Side-chain swaps in an antibody Fv against a CSD domain-containing protein

The target, a CSD domain-containing protein or one domain of it: MEEINALIGPSLGKSPTKQPKAKRKPGVVISFDANKGYGFIKGHGRSIFFHINECDEMDTVNIPVGERVSYEVGKDSSGKRCAVNVKSEAKR

The starting antibody Fv, with its heavy and light variable domains: VH: QVQLVQSGAEVKKPGASVKVSCKAFGYTFTHYRMHWVRQAPGQGLEWVGWIAVNGGRPNYAQKFQGRVTMTRDTSISTAYMELSRLRSDDTAVYYCARGKSPYYPEDGIDYWGQGTMVTVSS VL: DIQMTQSPSSVSASVGDRVTIACRASQSIDSSVNWYQQRPGKAPQLLIYAASKLQSGVPSRFSGSGSGTDFTLTINSLQPEDFATYYCQQMDYDPGTFGGGTKLEIK

Co-folded model of the target and the binder:
């Protein structure tokens, strides 16, 4: 069952969770799969999933590894932690 | 059937380097992270790092930063770990292991290679 | 790094016994605690993930629980094949750190 869920995975249409706004956190994109529209951000000792539907005011066609971003911690529809309100901080 | 097959045992002298390979079978190699974990004789498990196989930046334990390089060759579904400036306390079995979830790095490590013994002795 | 302090370091028990192994994190974590079994001469195998979820193919006599800093693995009705070393691991924070292990010996 777990392997099937891992293969299906989060979809591009997955809705962000509604959470009370947390403090914004800095991070760096450490992987991005342009075909599936998701990646991972590393921020202060933690790696966190993000989907391009949570990116705001940034180019999401091909997000480079090493891109500096800011984000908030939210939850996806399965209750797992994910990054929301992701914004590029490359000019900072 | 998921399987990770590692290269054979190595005997090295202090100051040398070792590169361990890990060939993946039975799953889509680029969808899962690859971890490296070591175990000194008679000791517990120690995480070395992981790499997002689909073109990500490696993530190393601080203890190994500067001495370890994790790479992959996706054309042959193979991950590599190279450890340099070897010391006698690097003597251990080195495991590659697949992250359980493509999306949730916290869900553990489900399939392990058979291990590669690296012995560092003068 | 988050330290995972595992206790006891060893335990002797008989077939049929109930065994509980504890693991304490050096700071509060979000229950991303995994448990592994390692038989002598073999690679580790995942038993429990997310503190309490049973990995596919693992017998139901294994269970996990806990939150915050305190986590446990319980083996109900110990079987001869359960003679192994057990490790906890947190994966909420990099690096994912392992406990020191608990060696389960048959009495």
């Amino acid at each position: 069952m777990e392997e099937i869920n891992a293969l299906i995975g989060p979809s591009l249409g997955k809705s962000p969770t509604k959470q009370p706004k947390a403090k914004r956190k800095p991070g760096v994109v450490i992987s991005f799969d342009a075909n599936k529209g998701y990646g991972f951000i590393k921020g202060h000792g933690r790696s966190i999933f993000f989907h391009i539907n949570e990116c705001d005011e940034m180019d999401t066609v091909n997000i480079p590894v090493g891109e500096r971003v800011s984000y908030e911690v939210g939850k996806d529809s399965s209750g797992k932690r994910c990054a929301v309100n992701v914004k590029s901080e490359a000019k900072r | 059937q998921v399987q990770l097959v590692q290269s054979g045992a190595e005997v090295k002298k202090p100051g040398a380097s070792v590169k361990v390979s890990c060939k993946a079978f039975g799953y889509t190699f680029t969808h899962y992270r690859m971890h490296w974990v070591r175990q000194a004789p008679g000791q517990g498990l120690e995480w070395v790092g992981w790499i997002a196989v689909n073109g990500g930046r490696p993530n190393y334990a601080q203890k190994f930063q500067g001495r370890v390089t994790m790479t992959r060759d996706t054309s042959i579904s193979t991950a590599y770990m190279e450890l340099s400036r070897l010391r006698s306390d690097d003597t251990a079995v080195y495991y590659c292991a697949r992250g359980k979830s493509p999306y949730y790095p916290e869900d553990g490590i489900d399939y392990w290679g058979q291990g590669t013994m690296v012995t560092v002795s003068s | 790094d988050i330290q995972m302090t595992q206790s006891p370091s060893s335990v002797s028990a008989s077939v049929g016994d109930r065994v509980t192994i504890a693991c304490r994190a050096s700071q509060s974590i979000d229950s991303s605690v995994n448990w592994y079994q390692q038989r002598p001469g073999k690679a580790p195998q995942l038993l429990i993930y997310a503190a309490s979820k049973l990995q596919s193919g693992v017998p139901s006599r294994f269970s996990g629980s806990g939150s915050g800093t305190d986590f446990t693995l319980t083996i109900n009705s110990l079987q001869p094949e359960d003679f192994a070393t057990y490790y906890c691991q947190q994966m909420d924070y990099d690096p994912g750190t392992f406990g020191g292990g608990t060696k389960l010996e048959i009495k």

The site lies mostly on the target's strands, which present hydrophobic Ile30, Tyr38, Phe40 and Phe49, polar Ser31 and Ser47, acidic Asp33 and Asp76, and basic Lys42, Arg46, Lys80 and Arg81. Target loops add Lys36, His44, Gly45, Val65 and Ser78.

Binder residues are marked heavy or light and numbered sequentially along each chain. Each trial makes one swap in the baseline, the best design so far. All structures and outcomes here are computed predictions, and none has been checked by experiment.

Trial 1. Q: Does heavy p.Pro102Ile, in CDR-H3, affect how the antibody binds the target?
A: It seems to: predicted binding weakens. The proline rests against target Ala6, whereas the isoleucine variant cannot be placed reliably on the target. Proline restricts the backbone, so it may help hold this loop in shape. The starting design remains the baseline.

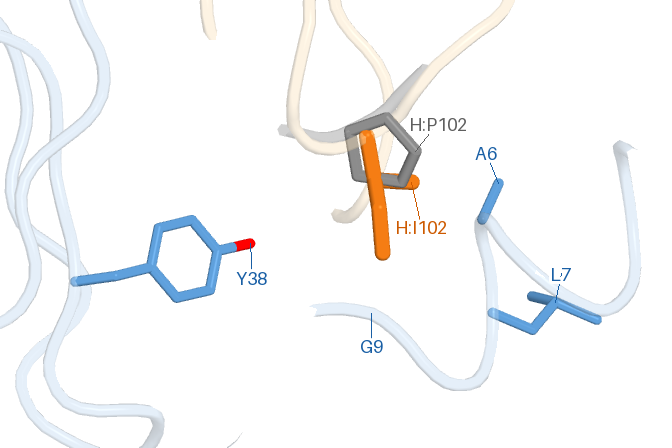
Heavy p.Pro102Ile laid onto the earlier design's pose, with the old side chain gray, the new one orange, and target Ala6, Leu7, Gly9 and Tyr38 blue. Throughout, dashed lines are the polar contacts of just the one model drawn; the discussion ignores those that don't recur across predictions.

Trial 2. Q: Does heavy p.Arg98Gln, at the base of CDR-H3, weaken the interaction?
A: Yes, the modelled interaction weakens, and the arginine stays. It only grazes target Glu3, yet with glutamine the binding arrangement becomes uncertain. So faint a contact does not explain the loss; the arginine may instead support the loop.

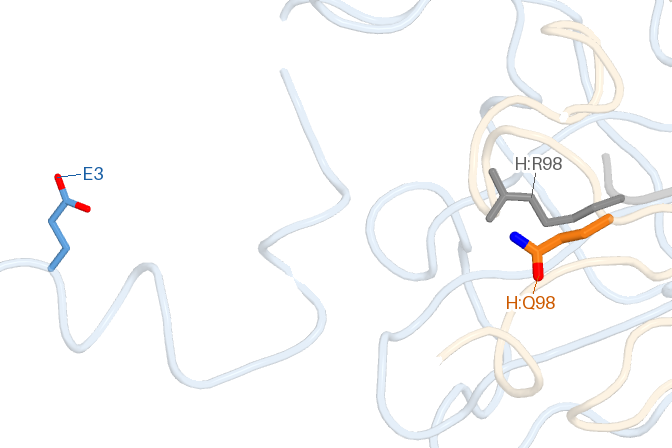
Heavy p.Arg98Gln beside target Glu3.

Trial 3. Q: Evaluate heavy p.Ala52Ile, in CDR-H2: better binder, worse binder, or equivalent?
A: A better binder, by prediction. Alanine scarcely reaches target Ser31, while isoleucine packs against both Ser31 and Ile30, probably filling spare room with its larger hydrophobic side chain. Heavy Asn54 gains a hydrogen bond to target Asp33, and heavy Arg57 trades its backbone hydrogen bond with target Ile30 for packing. Heavy Tyr32 and Trp50 lose their packing against target Ala6 and Ile30, respectively. The swap joins the baseline.

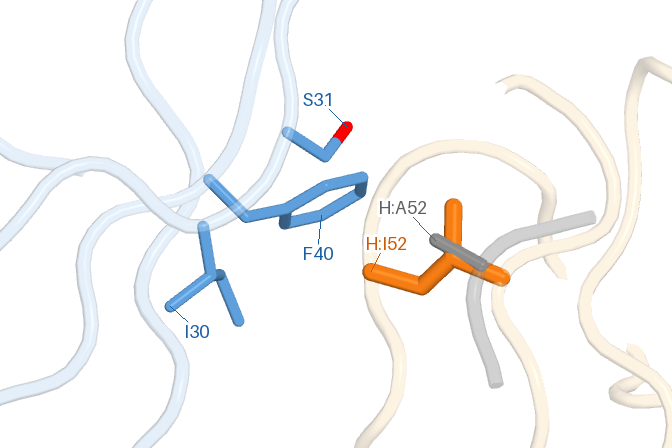
Heavy p.Ala52Ile with target Ile30, Ser31 and Phe40.

Trial 4. Q: Does heavy p.Tyr104Asn, in CDR-H3, sacrifice binding strength?
A: Yes, a great deal of predicted strength is lost. The tyrosine hydrogen-bonds to target Asp76 and Ser78 and lies against Asp76 and Lys80. With asparagine, no dependable complex emerges. Asparagine can form hydrogen bonds too, but it probably lacks the reach and the broad ring needed here. Tyrosine is retained.

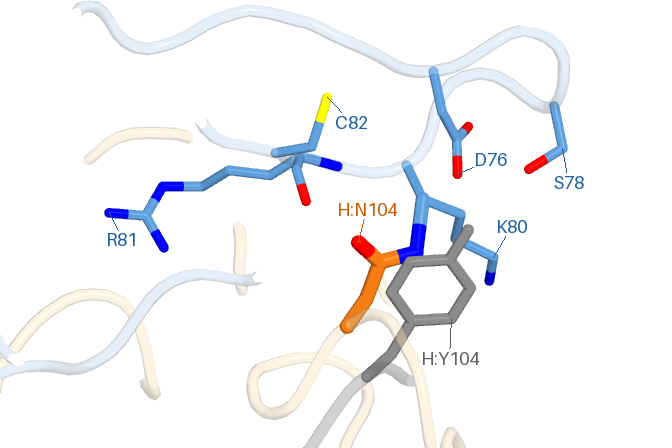
Heavy p.Tyr104Asn among target Asp76, Ser78, Lys80, Arg81 and Cys82.

Trial 5. Q: What is your verdict on heavy p.Trp50Met, in CDR-H2: a help, a hindrance, or neither?
A: A hindrance to predicted binding, so the baseline stands. The tryptophan at this stage only brushes target Ile30 and Ser47, and methionine keeps no consistent contact with the target. The rigid ring may also brace neighboring binder residues in a way that a flexible side chain cannot.

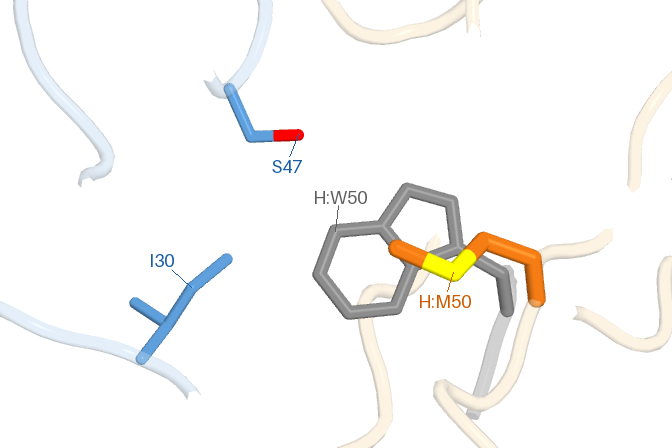
Heavy p.Trp50Met near target Ile30 and Ser47.

Trial 6. Q: Tell me whether light p.Asp30Tyr, in CDR-L1, affects binding.
A: It appears to: computed binding weakens. The aspartate's salt bridge with target Arg81 gives way to tyrosine packing against the same residue, and light Tyr93 loses its hydrogen bond and packing with target Arg46. This basic patch seems to prefer an opposite charge to added bulk. The swap is dropped.

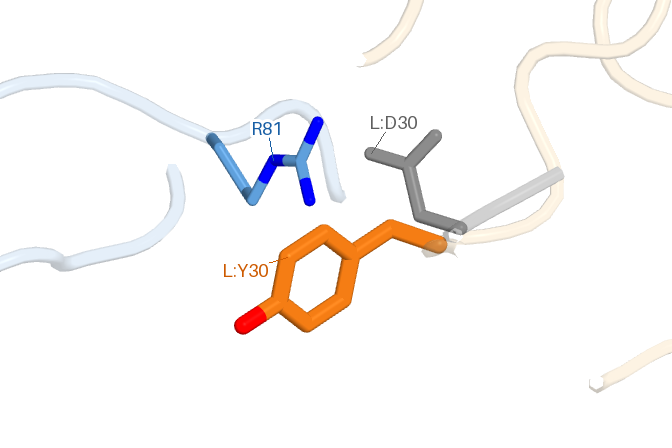
Light p.Asp30Tyr beside target Arg81.

Trial 7. Q: Does heavy p.Glu106Tyr, in CDR-H3, weaken the interaction with the target?
A: Yes, it is predicted to weaken it sharply. In the baseline, the glutamate forms a salt bridge with target Lys80, while the tyrosine variant has no well-defined placement. Losing the negative charge, fitting in a bulky ring, or both could be responsible. Glutamate stays.

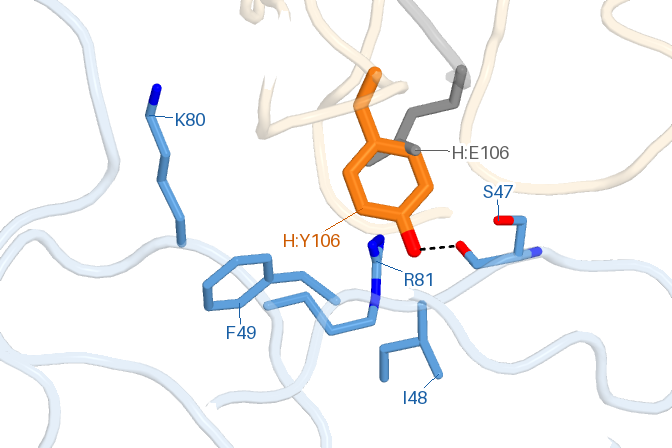
Heavy p.Glu106Tyr with target Ser47, Ile48, Phe49, Lys80 and Arg81.

Trial 8. Q: Evaluate heavy p.His31Asp, in CDR-H1: better, worse, or equivalent?
A: Better, in predicted binding. Histidine simply leans on target Lys36, whereas aspartate forms a salt bridge with it. Histidine is mostly uncharged at neutral pH, so a full negative charge is plausibly the better partner for lysine. The swap is carried forward alongside heavy Ile52.

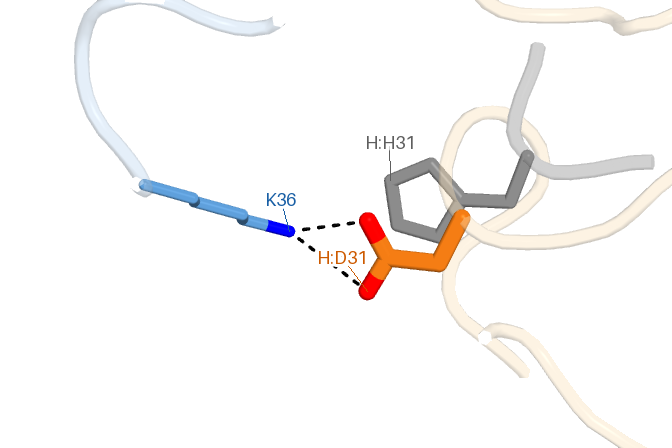
Heavy p.His31Asp beside target Lys36.

Trial 9. Q: Does heavy p.Arg33Tyr, in CDR-H1, sacrifice binding strength?
A: Yes, expected strength falls steeply. The arginine hydrogen-bonds to target Ser47, and with tyrosine the antibody's position on the target is in doubt. A stiff ring may be unable to put its polar group where the long, flexible arginine does. The baseline is unchanged.

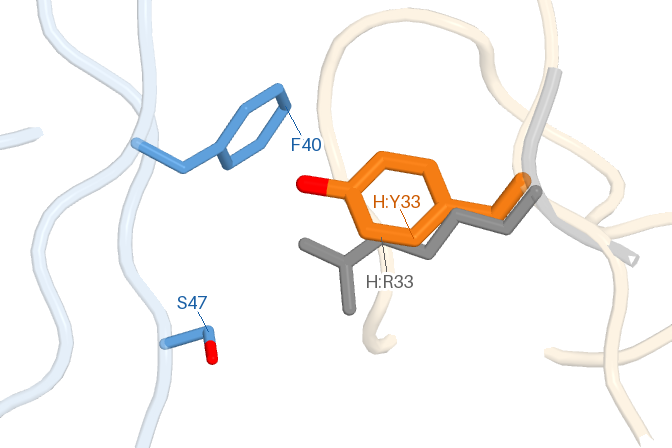
Heavy p.Arg33Tyr near target Phe40 and Ser47.

Trial 10. Q: Could you give a verdict on light p.Tyr93Pro, in CDR-L3: help, hindrance, or neither?
A: A hindrance to modelled binding. Tyrosine lies against target Gly45 and Arg46 and hydrogen-bonds to the latter; proline keeps only the packing with Arg46. Light Asp30 gains a salt bridge to that target arginine, but apparently this does not cover the loss. Tyrosine is kept.

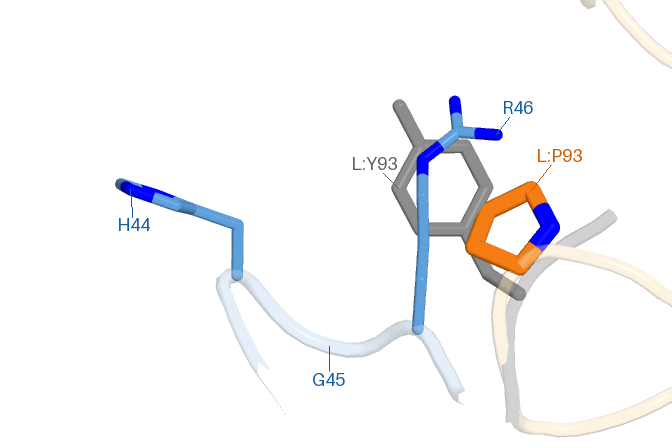
Light p.Tyr93Pro with target His44, Gly45 and Arg46.

Trial 11. Q: Tell me whether heavy p.Tyr103Glu, in CDR-H3, changes how the antibody binds.
A: It seems to: predicted binding becomes far weaker. The tyrosine ring nestles against target Tyr38 and Phe49, and the glutamate variant finds no convincing fit. A charged carboxylate is costly to take out of water and is probably a poor match for this aromatic surface. The swap is set aside.

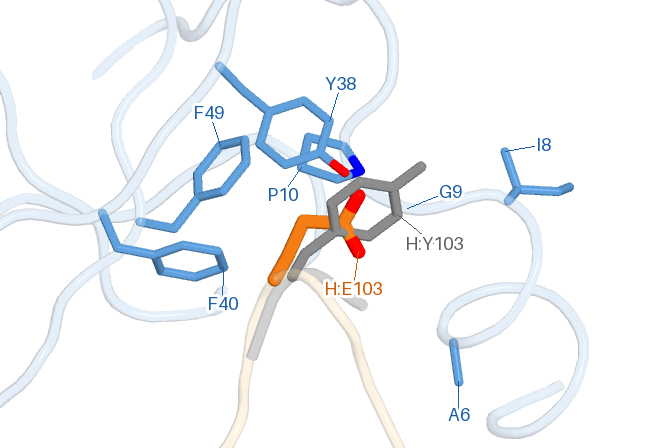
Heavy p.Tyr103Glu laid onto the earlier design's pose, with target residues including Tyr38, Phe40 and Phe49.

Trial 12. Q: Does heavy p.Pro105Lys, in CDR-H3, weaken the interaction?
A: Yes, the computed interaction is much weaker. Proline sits against target Phe40, while lysine leaves the structure of the complex unsettled. The swap removes a compact, rigid ring and adds positive charge facing an already basic site, and either change might do the damage. Proline remains.

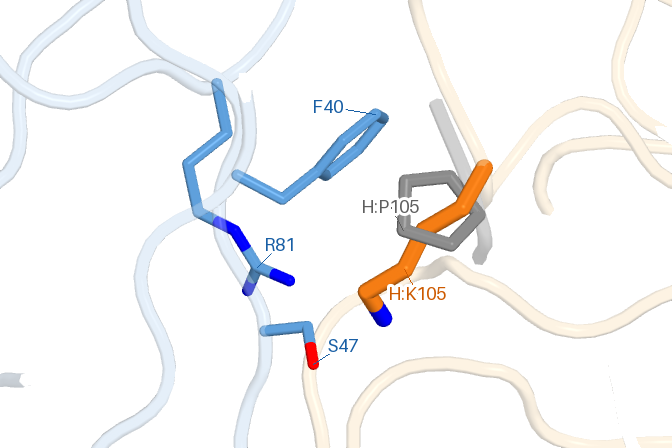
Heavy p.Pro105Lys near target Phe40, Ser47 and Arg81.

Trial 13. Q: Evaluate light p.Asp94Asn, in CDR-L3: better binder, worse binder, or equivalent?
A: A far worse binder, as modelled, so aspartate stays. Its backbone hydrogen-bonds to the backbone of target Gly45, and the asparagine variant cannot be positioned with any assurance. That contact does not explain the result, since asparagine has the same backbone. The negative charge may matter through longer-range attraction to target Lys42 and Arg46.

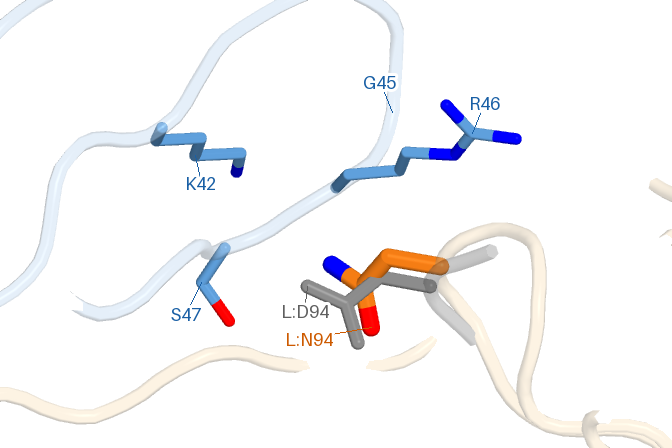
Light p.Asp94Asn laid onto the earlier design's pose, with target Lys42, Gly45, Arg46 and Ser47.

Trial 14. Q: Does heavy p.Arg57Ser, in CDR-H2, sacrifice binding strength?
A: No, predicted strength improves. Arginine packs against target Ile30; serine keeps that contact and adds a hydrogen bond to the same residue's backbone. Elsewhere, light Asp92 gains a backbone hydrogen bond with target Arg46, and heavy Tyr104 stops packing against target Asp76. The short hydroxyl side chain seems well placed, and shedding a positive charge may also help. The swap enters the baseline with heavy Asp31 and Ile52.

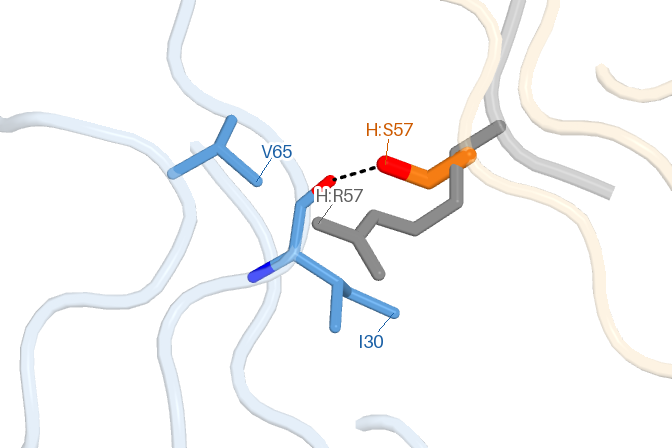
Heavy p.Arg57Ser with target Ile30 and Val65.

Trial 15. Q: And your verdict on heavy p.Tyr103Phe, in CDR-H3: a help, a hindrance, or neither?
A: Neither, really: predicted binding is about the same. Phenylalanine preserves the packing with target Tyr38 and Phe49 and also meets target Gly9 and Pro10, to no clear benefit. Taken with the glutamate result, this suggests that the ring matters and the hydroxyl is dispensable. The baseline keeps tyrosine.

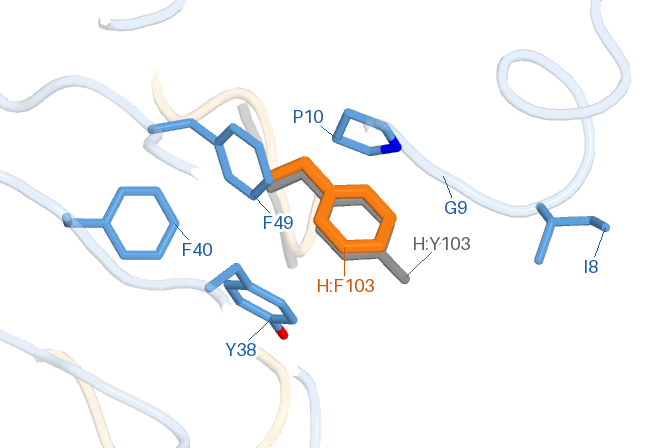
Heavy p.Tyr103Phe among target Ile8, Gly9, Pro10, Tyr38, Phe40 and Phe49.

Trial 16. Q: Tell me whether heavy p.Ile52Gln, in CDR-H2, affects binding.
A: It seems to: modelled binding weakens greatly. Isoleucine now packs against target Ile30, Ser31 and Phe40, and glutamine keeps only Ser31. Hydrogen bonds are lost between heavy Arg33 and target Ser47 and between light Asp92 and target Arg46. Heavy Ser57 switches to a backbone-to-backbone bond with target Ile30, while heavy Asn59 gains packing with target Lys42 and a hydrogen bond to Ser47. With both small alanine and polar glutamine faring worse, this position appears to need hydrophobic bulk. Isoleucine stays.

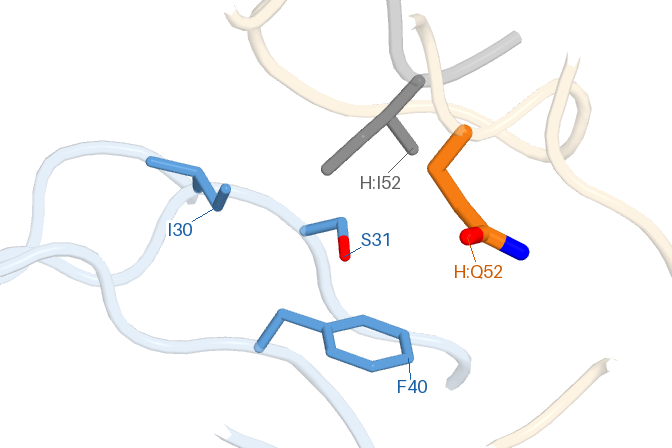
Heavy p.Ile52Gln with target Ile30, Ser31 and Phe40.

Trial 17. Q: Does heavy p.Arg33Ile, in CDR-H1, weaken the interaction?
A: Yes, the predicted interaction is far weaker. The hydrogen bond to target Ser47 disappears, and isoleucine makes no lasting target contact. Heavy Ser57 shifts to bonding target Ile30 through its own backbone, and light Tyr93 loses its packing with target Gly45. Since tyrosine also does badly here, arginine's long reach and hydrogen-bonding tip probably count. The baseline holds.

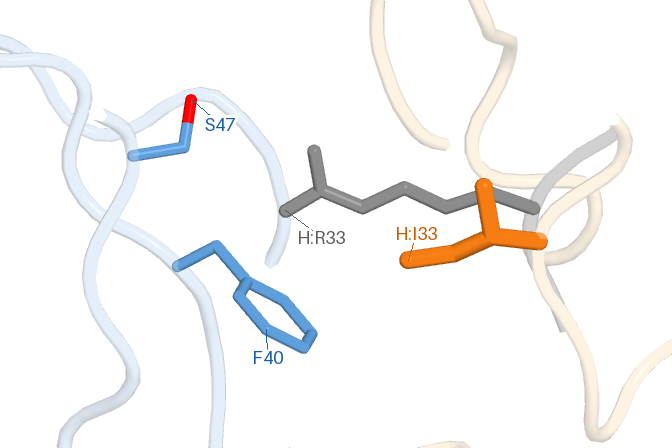
Heavy p.Arg33Ile near target Phe40 and Ser47.

The best design overall is the baseline from trial 14, which combines heavy p.His31Asp, p.Ala52Ile and p.Arg57Ser. It is predicted to bind far better than the start, and its interface is modelled with confidence.

Its sequence: VH: QVQLVQSGAEVKKPGASVKVSCKAFGYTFTDYRMHWVRQAPGQGLEWVGWIIVNGGSPNYAQKFQGRVTMTRDTSISTAYMELSRLRSDDTAVYYCARGKSPYYPEDGIDYWGQGTMVTVSS VL: DIQMTQSPSSVSASVGDRVTIACRASQSIDSSVNWYQQRPGKAPQLLIYAASKLQSGVPSRFSGSGSGTDFTLTINSLQPEDFATYYCQQMDYDPGTFGGGTKLEIK

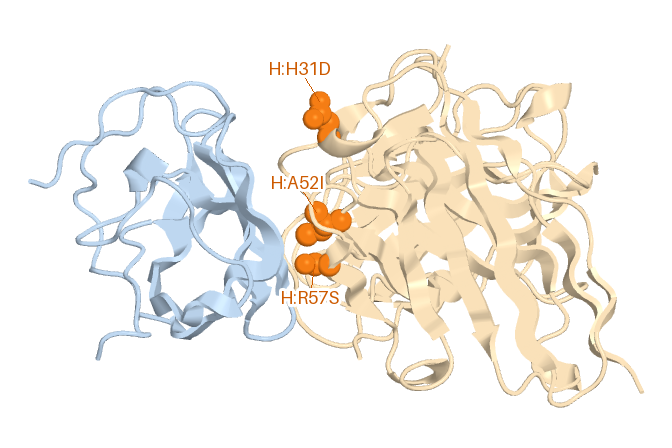
The whole final complex, with the target pale blue, the binder pale orange, and side chains that differ from the start as orange spheres.

For this target, the predictions favor nonpolar packing on the strands: an aromatic ring at heavy 103 against target Tyr38 and Phe49, proline at heavy 105 against target Phe40, and isoleucine at heavy 52 across target Ile30, Ser31 and Phe40. They also favor acids facing the basic residues. Heavy Asp31 pairs with target Lys36, heavy Glu106 with target Lys80, and light Asp30 with target Arg81, and light 94 likewise does better as an acid. Heavy Asp107 and light Asp92 form further salt bridges, though no swap tests them.

The preferred hydrogen-bonding side chains seem matched to the distance they must span: long heavy Arg33 to target Ser47, heavy Tyr104 to target Asp76 and Ser78, light Tyr93 to target Arg46, and short heavy Ser57 to the backbone of target Ile30. The predictions argue against neutralizing the tested acids, putting charged or strongly polar side chains at the nonpolar positions, or assuming that residues with little target contact, such as heavy Trp50, Arg98 and Pro102, are free to change.